# Mutating a minibinder against a fungal diphosphoinositol-polyphosphate diphosphatase

The target is a diphosphoinositol-polyphosphate diphosphatase from Fungi incertae sedis, possibly just one domain of it: MEEKERSSCPASTGTDSPVTNVAEPEGHSHTLVPQPLGSATTVTNMELAVTPGTPLVNEPDTSTTNEESAPGATERSLHDPVVIPPSNFAMVAPFVYRSSFPSKKHFPFLKKIGIKSIITLSLEPYPPQNLQFLQDHHITLFRFCMPGNKEPFVDIPKKTICAALAVVLDKRNHPILIHCNKGKHRTGCVVGCLRRLQNWSHTAIFNEYRAYSHPKSRNLDQQFIELFDVSTVWPLVDPLYLPDWPTLL

The starting design is a 66-residue minibinder: MSEEAERILAEVDSDYDGNYSMALSYYYDELDDMMESGEATDEDFEEMDFILLELRQRVRRKAAAQ

Backbone model:
């Protein structure tokens, strides 16, 4: 269970405005049962280059220098200012994105892709300038604080994962960004469980998890994803607002 | 070295707006990545140790000022 003292995580309270805490599930059970197949195709359906702006999949956990991160160290055209995505950034599904913690230098990018909501999985509260940016741009913050990856093992909170997924599966929150510190492990658990809802093969799911958690994949995360009971999510989802993705269980 | 560490610490002030606890958490994760990758030099670890020490001191100083 969570051993941490509360001091390190003020516990996803809605103290920040316009922050929204845990989403309330209003959908009723049994929703649309997506097609049983299609994981591989579903993957490609999100592969489309980052929808708005120039996607930059951050080096998968690069140990490389980050200073000149934008591959366009120079600006391509005189009319296009260079904007920098957060590390480990990628499109998960149409209008659903993942990344590391977005700091002030990434705000122009968040504006460019039109982020409407953010799910943060980090324990630490947002810095004041981040909260101000969210308020200025009417971005809703959902906090699902998850303990960092302690070694040897951390108990991954199933209910928190389900609540985060319910927020992702509500198209009223899109475009939405999911992040933790580095966008690797906690983010990878949420995305991996989403892929289970999309009926991806385990091989595809784990390949994606490892790609974004390099250099350190964690067996407990993969086991959690593999054993996750997808049926527990659907009662939390309002079928009226499910995204219009090609396949969704 | 020391020059690189100072540059990183200046960026922390810009990126985290005084939330040194969050920066500290981020850079502990960075240390884990360095250890796992096996590509960091002793100098890289010394720089990271300096950064982490300074961030811990900033957390303490900020807490004391409140």
């Amino acid at each position: 269970m969570e051993e941490k003292e509360r001091s390190s995580c003020p516990a996803s309270t809605g103290t920040d405005s316009p922050v929204t805490n845990v989403a309330e599930p209003e959908g009723h059970s049994h929703t649309l049962v997506p097609q049983p197949l299609g994981s591989a195709t579903t993957v490609t359906n999100m592969e489309l280059a980052v929808t708005p702006g120039t996607p930059l999949v951050n080096e998968p956990d690069t140990s490389t220098t980050n200073e000149e991160s934008a591959p366009g160290a120079t600006e391509r055209s005189l009319h296009d200012p260079v904007v920098i995505p957060p590390s480990n950034f990628a499109m998960v599904a149409p209008f659903v994105y993942r990344s590391s913690f977005p700091s002030k230098k990434h705000f122009p990018f968040l504006k460019k892709i039109g982020i409407k909501s953010i799910i943060t999985l980090s324990l630490e509260p947002y810095p004041p300038q981040n909260l101000q940016f969210l308020q200025d741009h009417h971005i809703t913050l959902f906090r699902f604080c998850m303990p960092g990856n302690k070694e040897p093992f951390v108990d991954i909170p199933k209910k928190t994962i389900c609540a985060a997924l319910a927020v992702v599966l509500d198209k009223r929150n899109h475009p939405i960004l999911i992040h933790c510190n580095k966008g690797k492990h906690r983010t990878g658990c949420v995305v991996g469980c989403l892929r289970r809802l999309q009926n991806w093969s385990h091989t595809a799911i784990f390949n994606e998890y490892r790609a974004y958690s390099h250099p350190k994949s964690r067996n407990l995360d993969q086991q959690f994803i593999e054993l996750f009971d997808v049926s527990t999510v659907w009662p939390l989802v309002d079928p009226l607002y499910l995204p219009d993705w090609p396949t969704l269980l | 070295m020391s020059e690189e560490a100072e540059r990183i610490l200046a960026e922390v002030d810009s990126d985290y707006d005084g939330n040194y606890s969050m920066a500290l958490s981020y850079y502990y994760d960075e240390l884990d990545d360095m250890m796992e990758s096996g590509e960091a030099t002793d100098e890289d670890f010394e720089e990271m140790d300096f950064i982490l020490l300074e961030l811990r001191q900033r957390v303490r100083r900020k807490a004391a000022a409140q």

Every structure and outcome here is a computed prediction, and none rests on a binding experiment.

The site is built largely from target loops. The end of the binder's helix 1, the following loop and the start of helix 2 meet a patch containing the target's Phe101, Ser103, Glu124, Pro127 and Gln129. Helix 2 then runs past the target's Asn181, Lys182, Lys184, Pro215 and Lys216.

Each variant is made from, and compared with, the best design so far, called the reference. Mutations are always in the binder. They arrive in groups, so an outcome belongs to the whole group.

## D15E + Y16H

At the end of helix 1, binder Asp15 hydrogen-bonds to target Ser103 and, through its backbone, to Gln129. Binder Tyr16 rests against target Phe101. The predicted binding outcome, relative to the reference, is a large loss.

The variant cannot be placed reliably, so there are no new contacts to read. Glutamate's extra methylene may misplace the carboxylate, and histidine offers Phe101 a smaller, more polar ring.

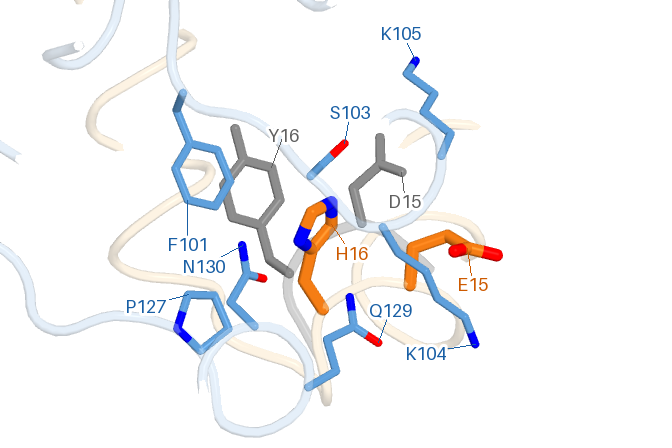
D15E + Y16H laid onto the reference pose near target Phe101, Ser103 and Gln129, with old side chains gray, new ones orange and target residues blue. Only one of the repeated predictions is pictured each time, with dashes for its possible hydrogen bonds; the description keeps to bonds found in a majority of the models.

## M22L + E36D

In helix 2, binder Met22 nestles among target Phe101, Glu124 and Pro127, while binder Glu36 lies against target Pro215 and Lys216. In the modelled complex, this variant is an affinity-reducing change.

No trustworthy pose emerges. Both substitutions preserve the residue's general chemistry while shortening its reach, and the contacts do not explain the loss.

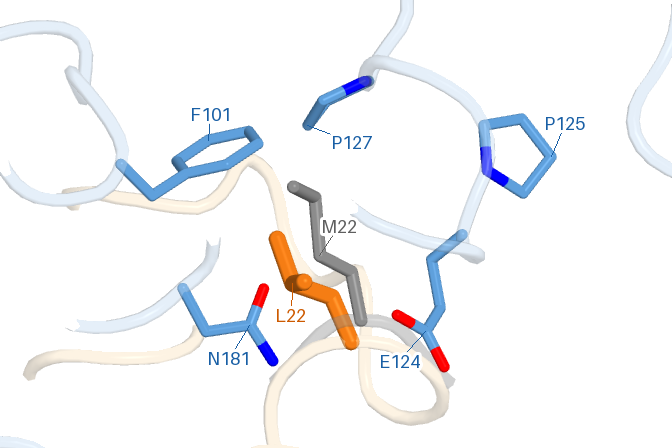
M22L beside target Phe101, Glu124 and Pro127.

## S25R + E36H

Binder Ser25, in helix 2, hydrogen-bonds to target Asn181, and binder Glu36 contacts target Pro215 and Lys216. The expected effect on affinity is detrimental.

The placement is again uncertain. Adding an arginine and removing an acid makes helix 2 less negative, which may suit the nearby target lysines poorly. Arginine could also be too bulky for a serine's space.

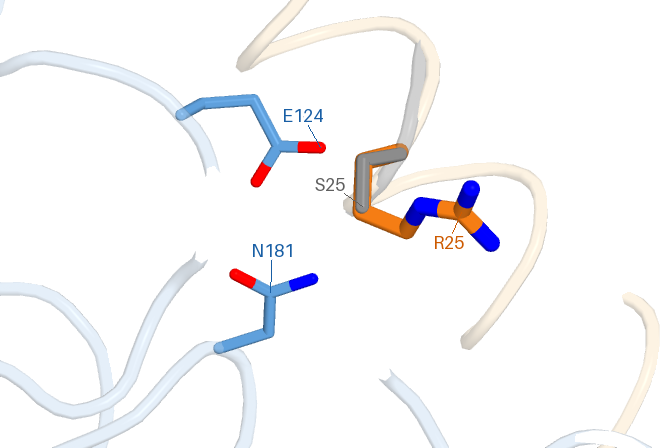
S25R laid onto the reference pose, with target Glu124 and Asn181.

## Y26F + D33T

Binder Tyr26 leans on target Asn181 and Lys182. Two turns along helix 2, Asp33 forms salt bridges with target Lys182 and Lys184 and touches Pro215. Against the reference, the computed outcome is a large loss.

The model finds no convincing complex. Phenylalanine drops only a hydroxyl, whereas threonine removes the charge pairing with the lysines and is less at home in a helix. D33T is therefore the likelier cause, though it is not isolated.

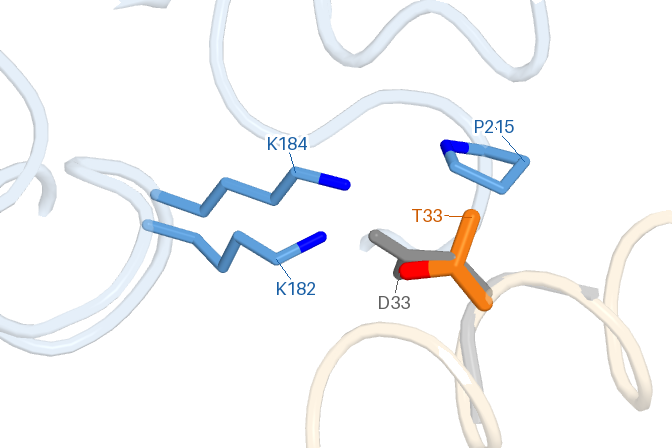
D33T laid onto the reference pose, with target Lys182, Lys184 and Pro215.

## R7L + D17E

Binder Arg7, in helix 1, has no lasting contact with the target. Binder Asp17, in the loop, touches target Pro128 and Gln129 and hydrogen-bonds to the Gln129 backbone. This variant is predicted to reduce affinity.

Glu17 keeps those interactions, Leu7 stays off the interface, and binder Glu11 gains a salt bridge with target Lys105. These contacts do not account for the decline.

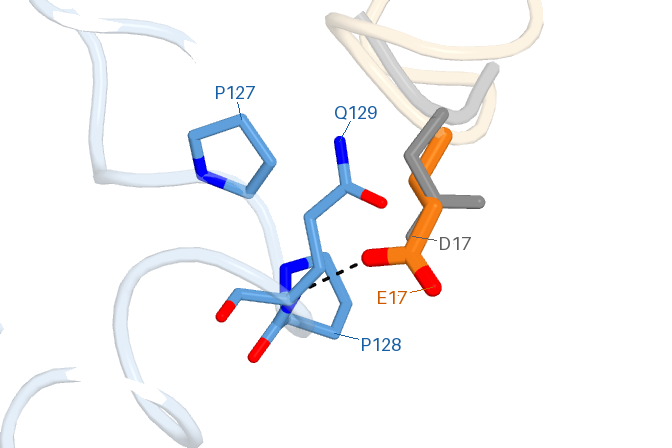
D17E next to target Pro127, Pro128 and Gln129.

## E11A + E30K

Binder Glu11, in helix 1, only grazes target Lys105 in the reference. Binder Glu30, in helix 2, makes a salt bridge with target Lys182. The predicted effect on affinity is strongly detrimental.

No dependable pose is found. E30K puts a positive charge where an acid paired with a lysine, plausibly turning attraction into repulsion. Losing the charge of Glu11 may add to the cost.

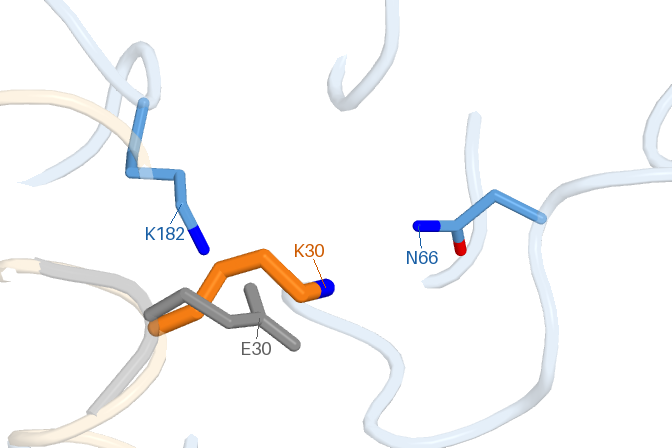
E30K laid onto the reference pose, with target Asn66 and Lys182.

## D15T + D17S

Binder Asp15 hydrogen-bonds to target Ser103 and Gln129, and binder Asp17 to the backbone of the same glutamine. The modelled outcome, with the reference as the comparison, is a large loss.

The binder's position is left unresolved. Two carboxylates become short hydroxyl side chains, which may fail to hold this turn against the target. This is also the second large loss involving Asp15.

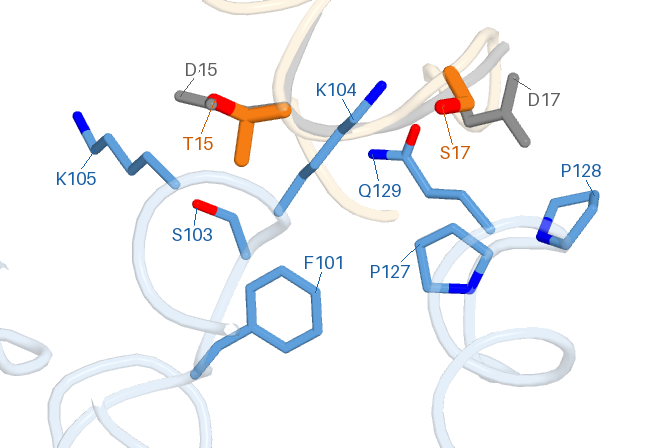
D15T + D17S laid onto the reference pose, with target Ser103, Lys105, Pro128 and Gln129.

## Y16W + M22L

Binder Tyr16 and Met22 both touch target Phe101, and Met22 also reaches target Glu124 and Pro127. For the computed complex, this variant is an affinity-enhancing change. Both mutations are carried forward in a new reference.

Trp16 covers target Ser103 as well as Phe101, and Leu22 keeps the methionine's partners. Binder Asp15 leaves Ser103, settles against target Lys105 and makes a backbone-to-backbone hydrogen bond with Lys104. Binder Glu11 gains a salt bridge with Lys105, while Asp17 loses touch with target Pro128.

The broad indole ring probably covers this partly nonpolar patch better. M22L lost ground when paired with E36D, which points toward Trp16 as the source of the gain without proving it.

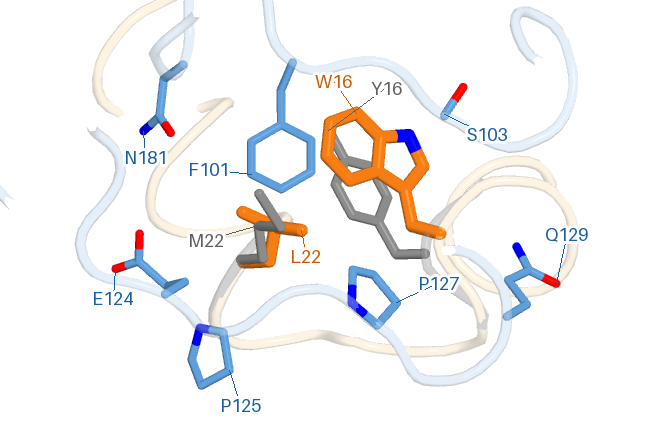
Y16W + M22L among target Phe101, Ser103, Glu124 and Pro127.

## E11D + E36I

In the new reference, binder Glu11 forms a salt bridge with target Lys105, and binder Glu36 forms one with target Lys216. The effect on affinity is expected to be strongly detrimental.

The shorter Asp11 makes no persistent target contact, and Ile36 still touches Lys216 but has no charge to pair with it. Binder Asp17 also slips off target Pro127. Losing a charge pair at each end of the interface is a plausible explanation.

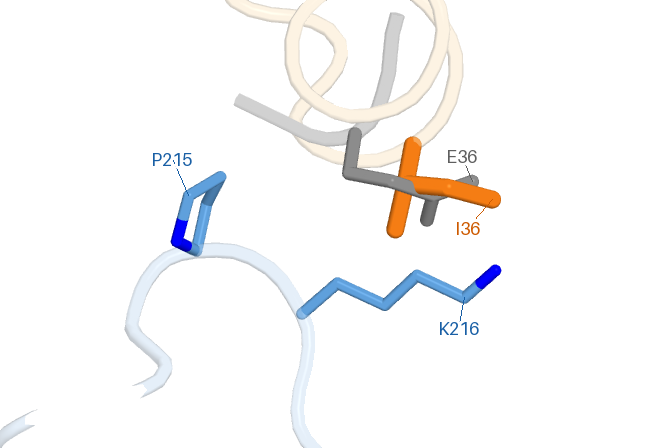
E36I beside target Pro215 and Lys216.

## S14D + D15S + D29E + E30L

Binder Ser14 and Asp15 make backbone hydrogen bonds to target Gln129, and Asp15 also engages target Lys104 and Lys105. In helix 2, Asp29 pairs with target Lys150, hydrogen-bonds to Asn181 and touches Lys182, the salt-bridge partner of binder Glu30. The predicted outcome is a large loss.

Without a credible pose, the four mutations are hard to separate. Asp15 and Glu30 both figured in earlier large losses, so their removal is the leading suspect. That leaves little basis for judging S14D or D29E.

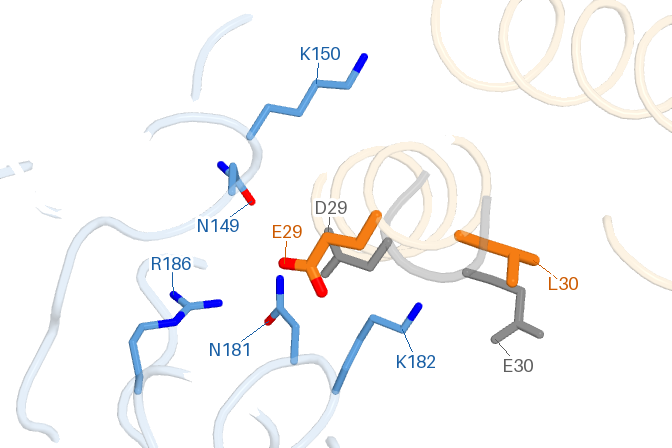
D29E + E30L near target Lys150, Asn181, Lys182 and Arg186.

## D17N + Y26L + Y28R + R56E

Binder Asp17 touches target Pro127 and Gln129 and hydrogen-bonds to the Gln129 backbone. Binder Tyr26 lies against target Asn181 and Lys182. Neither Tyr28 in helix 2 nor Arg56 in helix 3 has a regular target partner. This variant is predicted to enhance affinity, and it becomes the reference with all four mutations kept.

The pose shifts. Asn17 only brushes Gln129, Leu26 keeps contact with Asn181, and Arg28 and Glu56 stay clear of the target. Binder Ser14 loses its hydrogen bond to Gln129, while Trp16 gains contact with target Pro102.

The mutated residues touch less than before, so their contacts do not explain the gain. Perhaps the smaller leucine lets the binder settle differently, with Trp16 better seated.

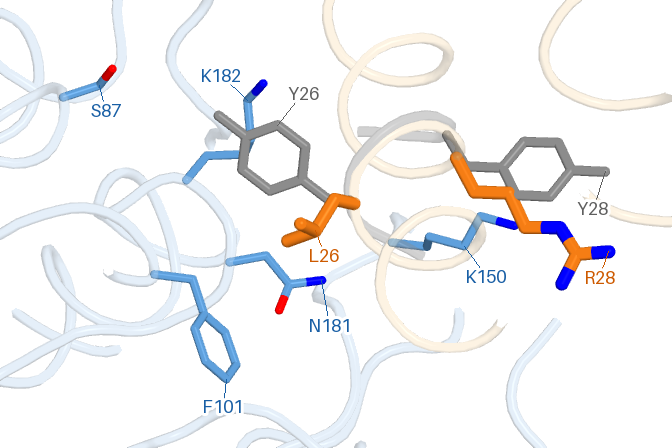
Y26L + Y28R with target Phe101, Lys150, Asn181 and Lys182.

## S14K + E30I

Binder Ser14 now makes only glancing contact with target Lys104, while binder Glu30 retains its salt bridge with target Lys182. The computed effect on affinity is strongly detrimental.

The binder adopts a different pose, in which Lys14 just skims Lys104 and Ile30 hardly meets Lys182. Isoleucine cannot replace the charge pair, and a new lysine near the target's own may be unwelcome too.

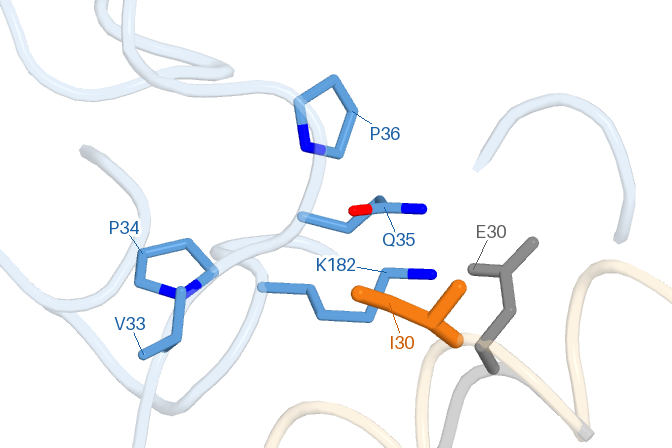
E30I with target Val33, Pro34, Gln35, Pro36 and Lys182.

## N19K + E30Q

Binder Asn19, in the loop, lightly touches target Pro127, and binder Glu30 pairs with target Lys182. Relative to the reference, the expected outcome is a large loss.

No reliable arrangement is obtained. Glutamine has nearly the shape of glutamate but no charge, which suggests that charge is what position 30 supplies. N19K may contribute, but lysine, leucine, isoleucine and glutamine at position 30 have now all accompanied large losses.

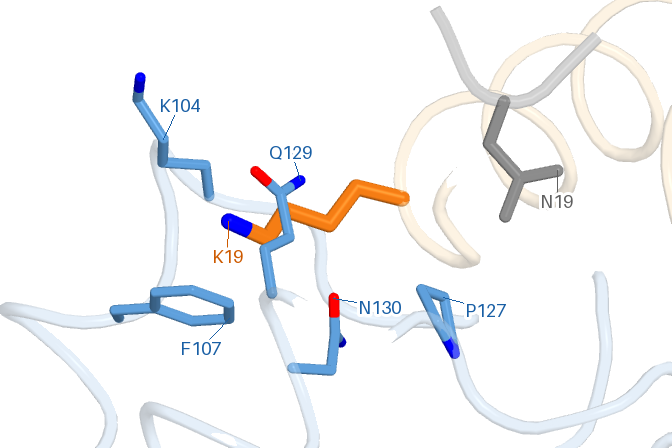
N19K laid onto the reference pose, with target Lys104, Pro127 and Gln129.

## D15A + D33N

Binder Asp15 makes a salt bridge with target Lys105 and backbone hydrogen bonds with Lys104 and Gln129. Binder Asp33 pairs with target Lys184 and touches Pro215. In the model, this variant is a strongly affinity-reducing change.

The binder lands in another pose, where Ala15 faintly contacts target Ala40 and Phe142 and Asn33 finds no stable partner. Neutralizing an acid in each half of the interface probably removes much of what holds the binder in place.

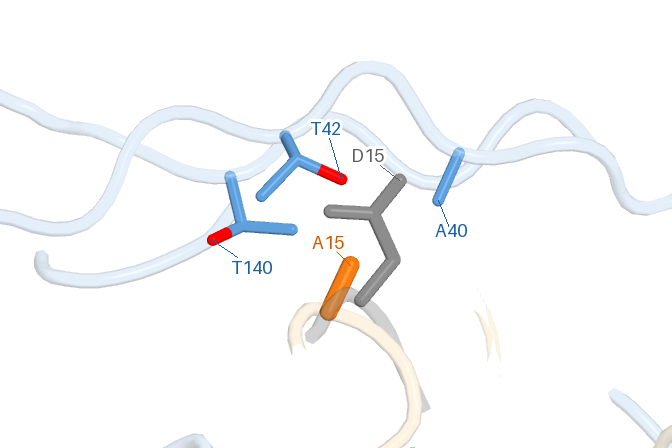
D15A with the reference binder laid onto the variant's pose, near target Ala40, Thr42 and Thr140.

## D29E + E36D

Binder Asp29 hydrogen-bonds to target Asn181, touches Lys182 and forms a salt bridge with Arg186. Binder Glu36 rests against target Lys216. The predicted effect on affinity is beneficial, and both mutations enter the new reference.

The pose shifts. Glu29 keeps the aspartate's interactions and adds packing against Asn181, Asp36 stays on Lys216, and binder Ser25 gives up its hydrogen bond to Asn181. The longer acid at position 29 may fit this surface more closely while preserving the charge. Both mutations appeared earlier in losing variants, so their value may depend on the residues around them.

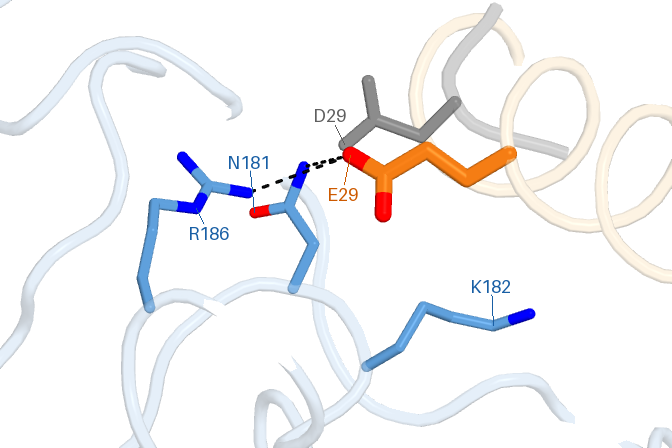
D29E beside target Asn181, Lys182 and Arg186.

## The resulting design

That last variant is the best overall, with a confidently modelled interface and predicted binding far better than the starting design's. It carries Y16W + D17N + M22L + Y26L + Y28R + D29E + E36D + R56E.

Its sequence is: MSEEAERILAEVDSDWNGNYSLALSLYREELDDMMDSGEATDEDFEEMDFILLELEQRVRRKAAAQ

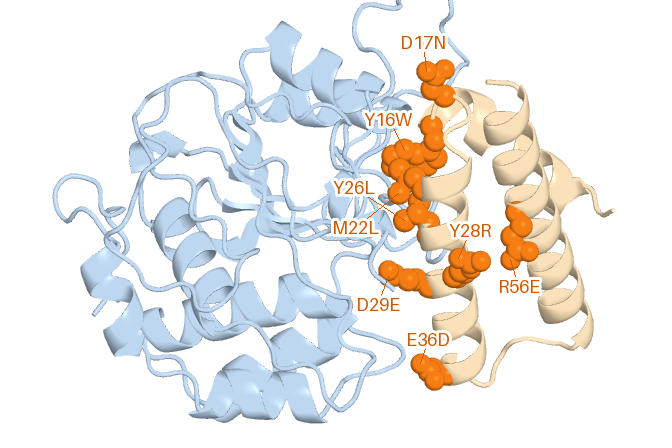
The whole final complex, with the target pale blue, the binder pale orange and side chains that differ from the start as orange spheres.

## What this target wants from a binder

The predictions favor nonpolar side chains over the patch around target Phe101. Binder Trp16 spans Phe101, Pro102, Ser103 and Pro127, and Leu22 fits against Phe101, Glu124 and Pro127. Nearby, binder Ser25 hydrogen-bonds to target Glu124, and Leu26 meets target Pro52 and Asn181, so position 26 need not be aromatic.

They also favor acids facing the target's basic residues. Binder Asp15 pairs with Lys105 while its backbone bonds to Lys104 and Gln129. Along helix 2, Glu29 pairs with target Arg186, Glu30 with Lys182, and Asp33 with Lys182 and Lys184. At the far end, binder Asp36 and Ser37 touch target Lys216 and Pro215, respectively.

The predictions argue most strongly against replacing binder Asp15, Glu30 or Asp33. Every variant that does so shows a large computed loss, even with substitutes as close as glutamate, glutamine and asparagine, respectively. Variants that give up Glu11, or put histidine or isoleucine at position 36, also fare worse. No mutation is tested alone, so these recurring patterns are a firmer guide than any single variant.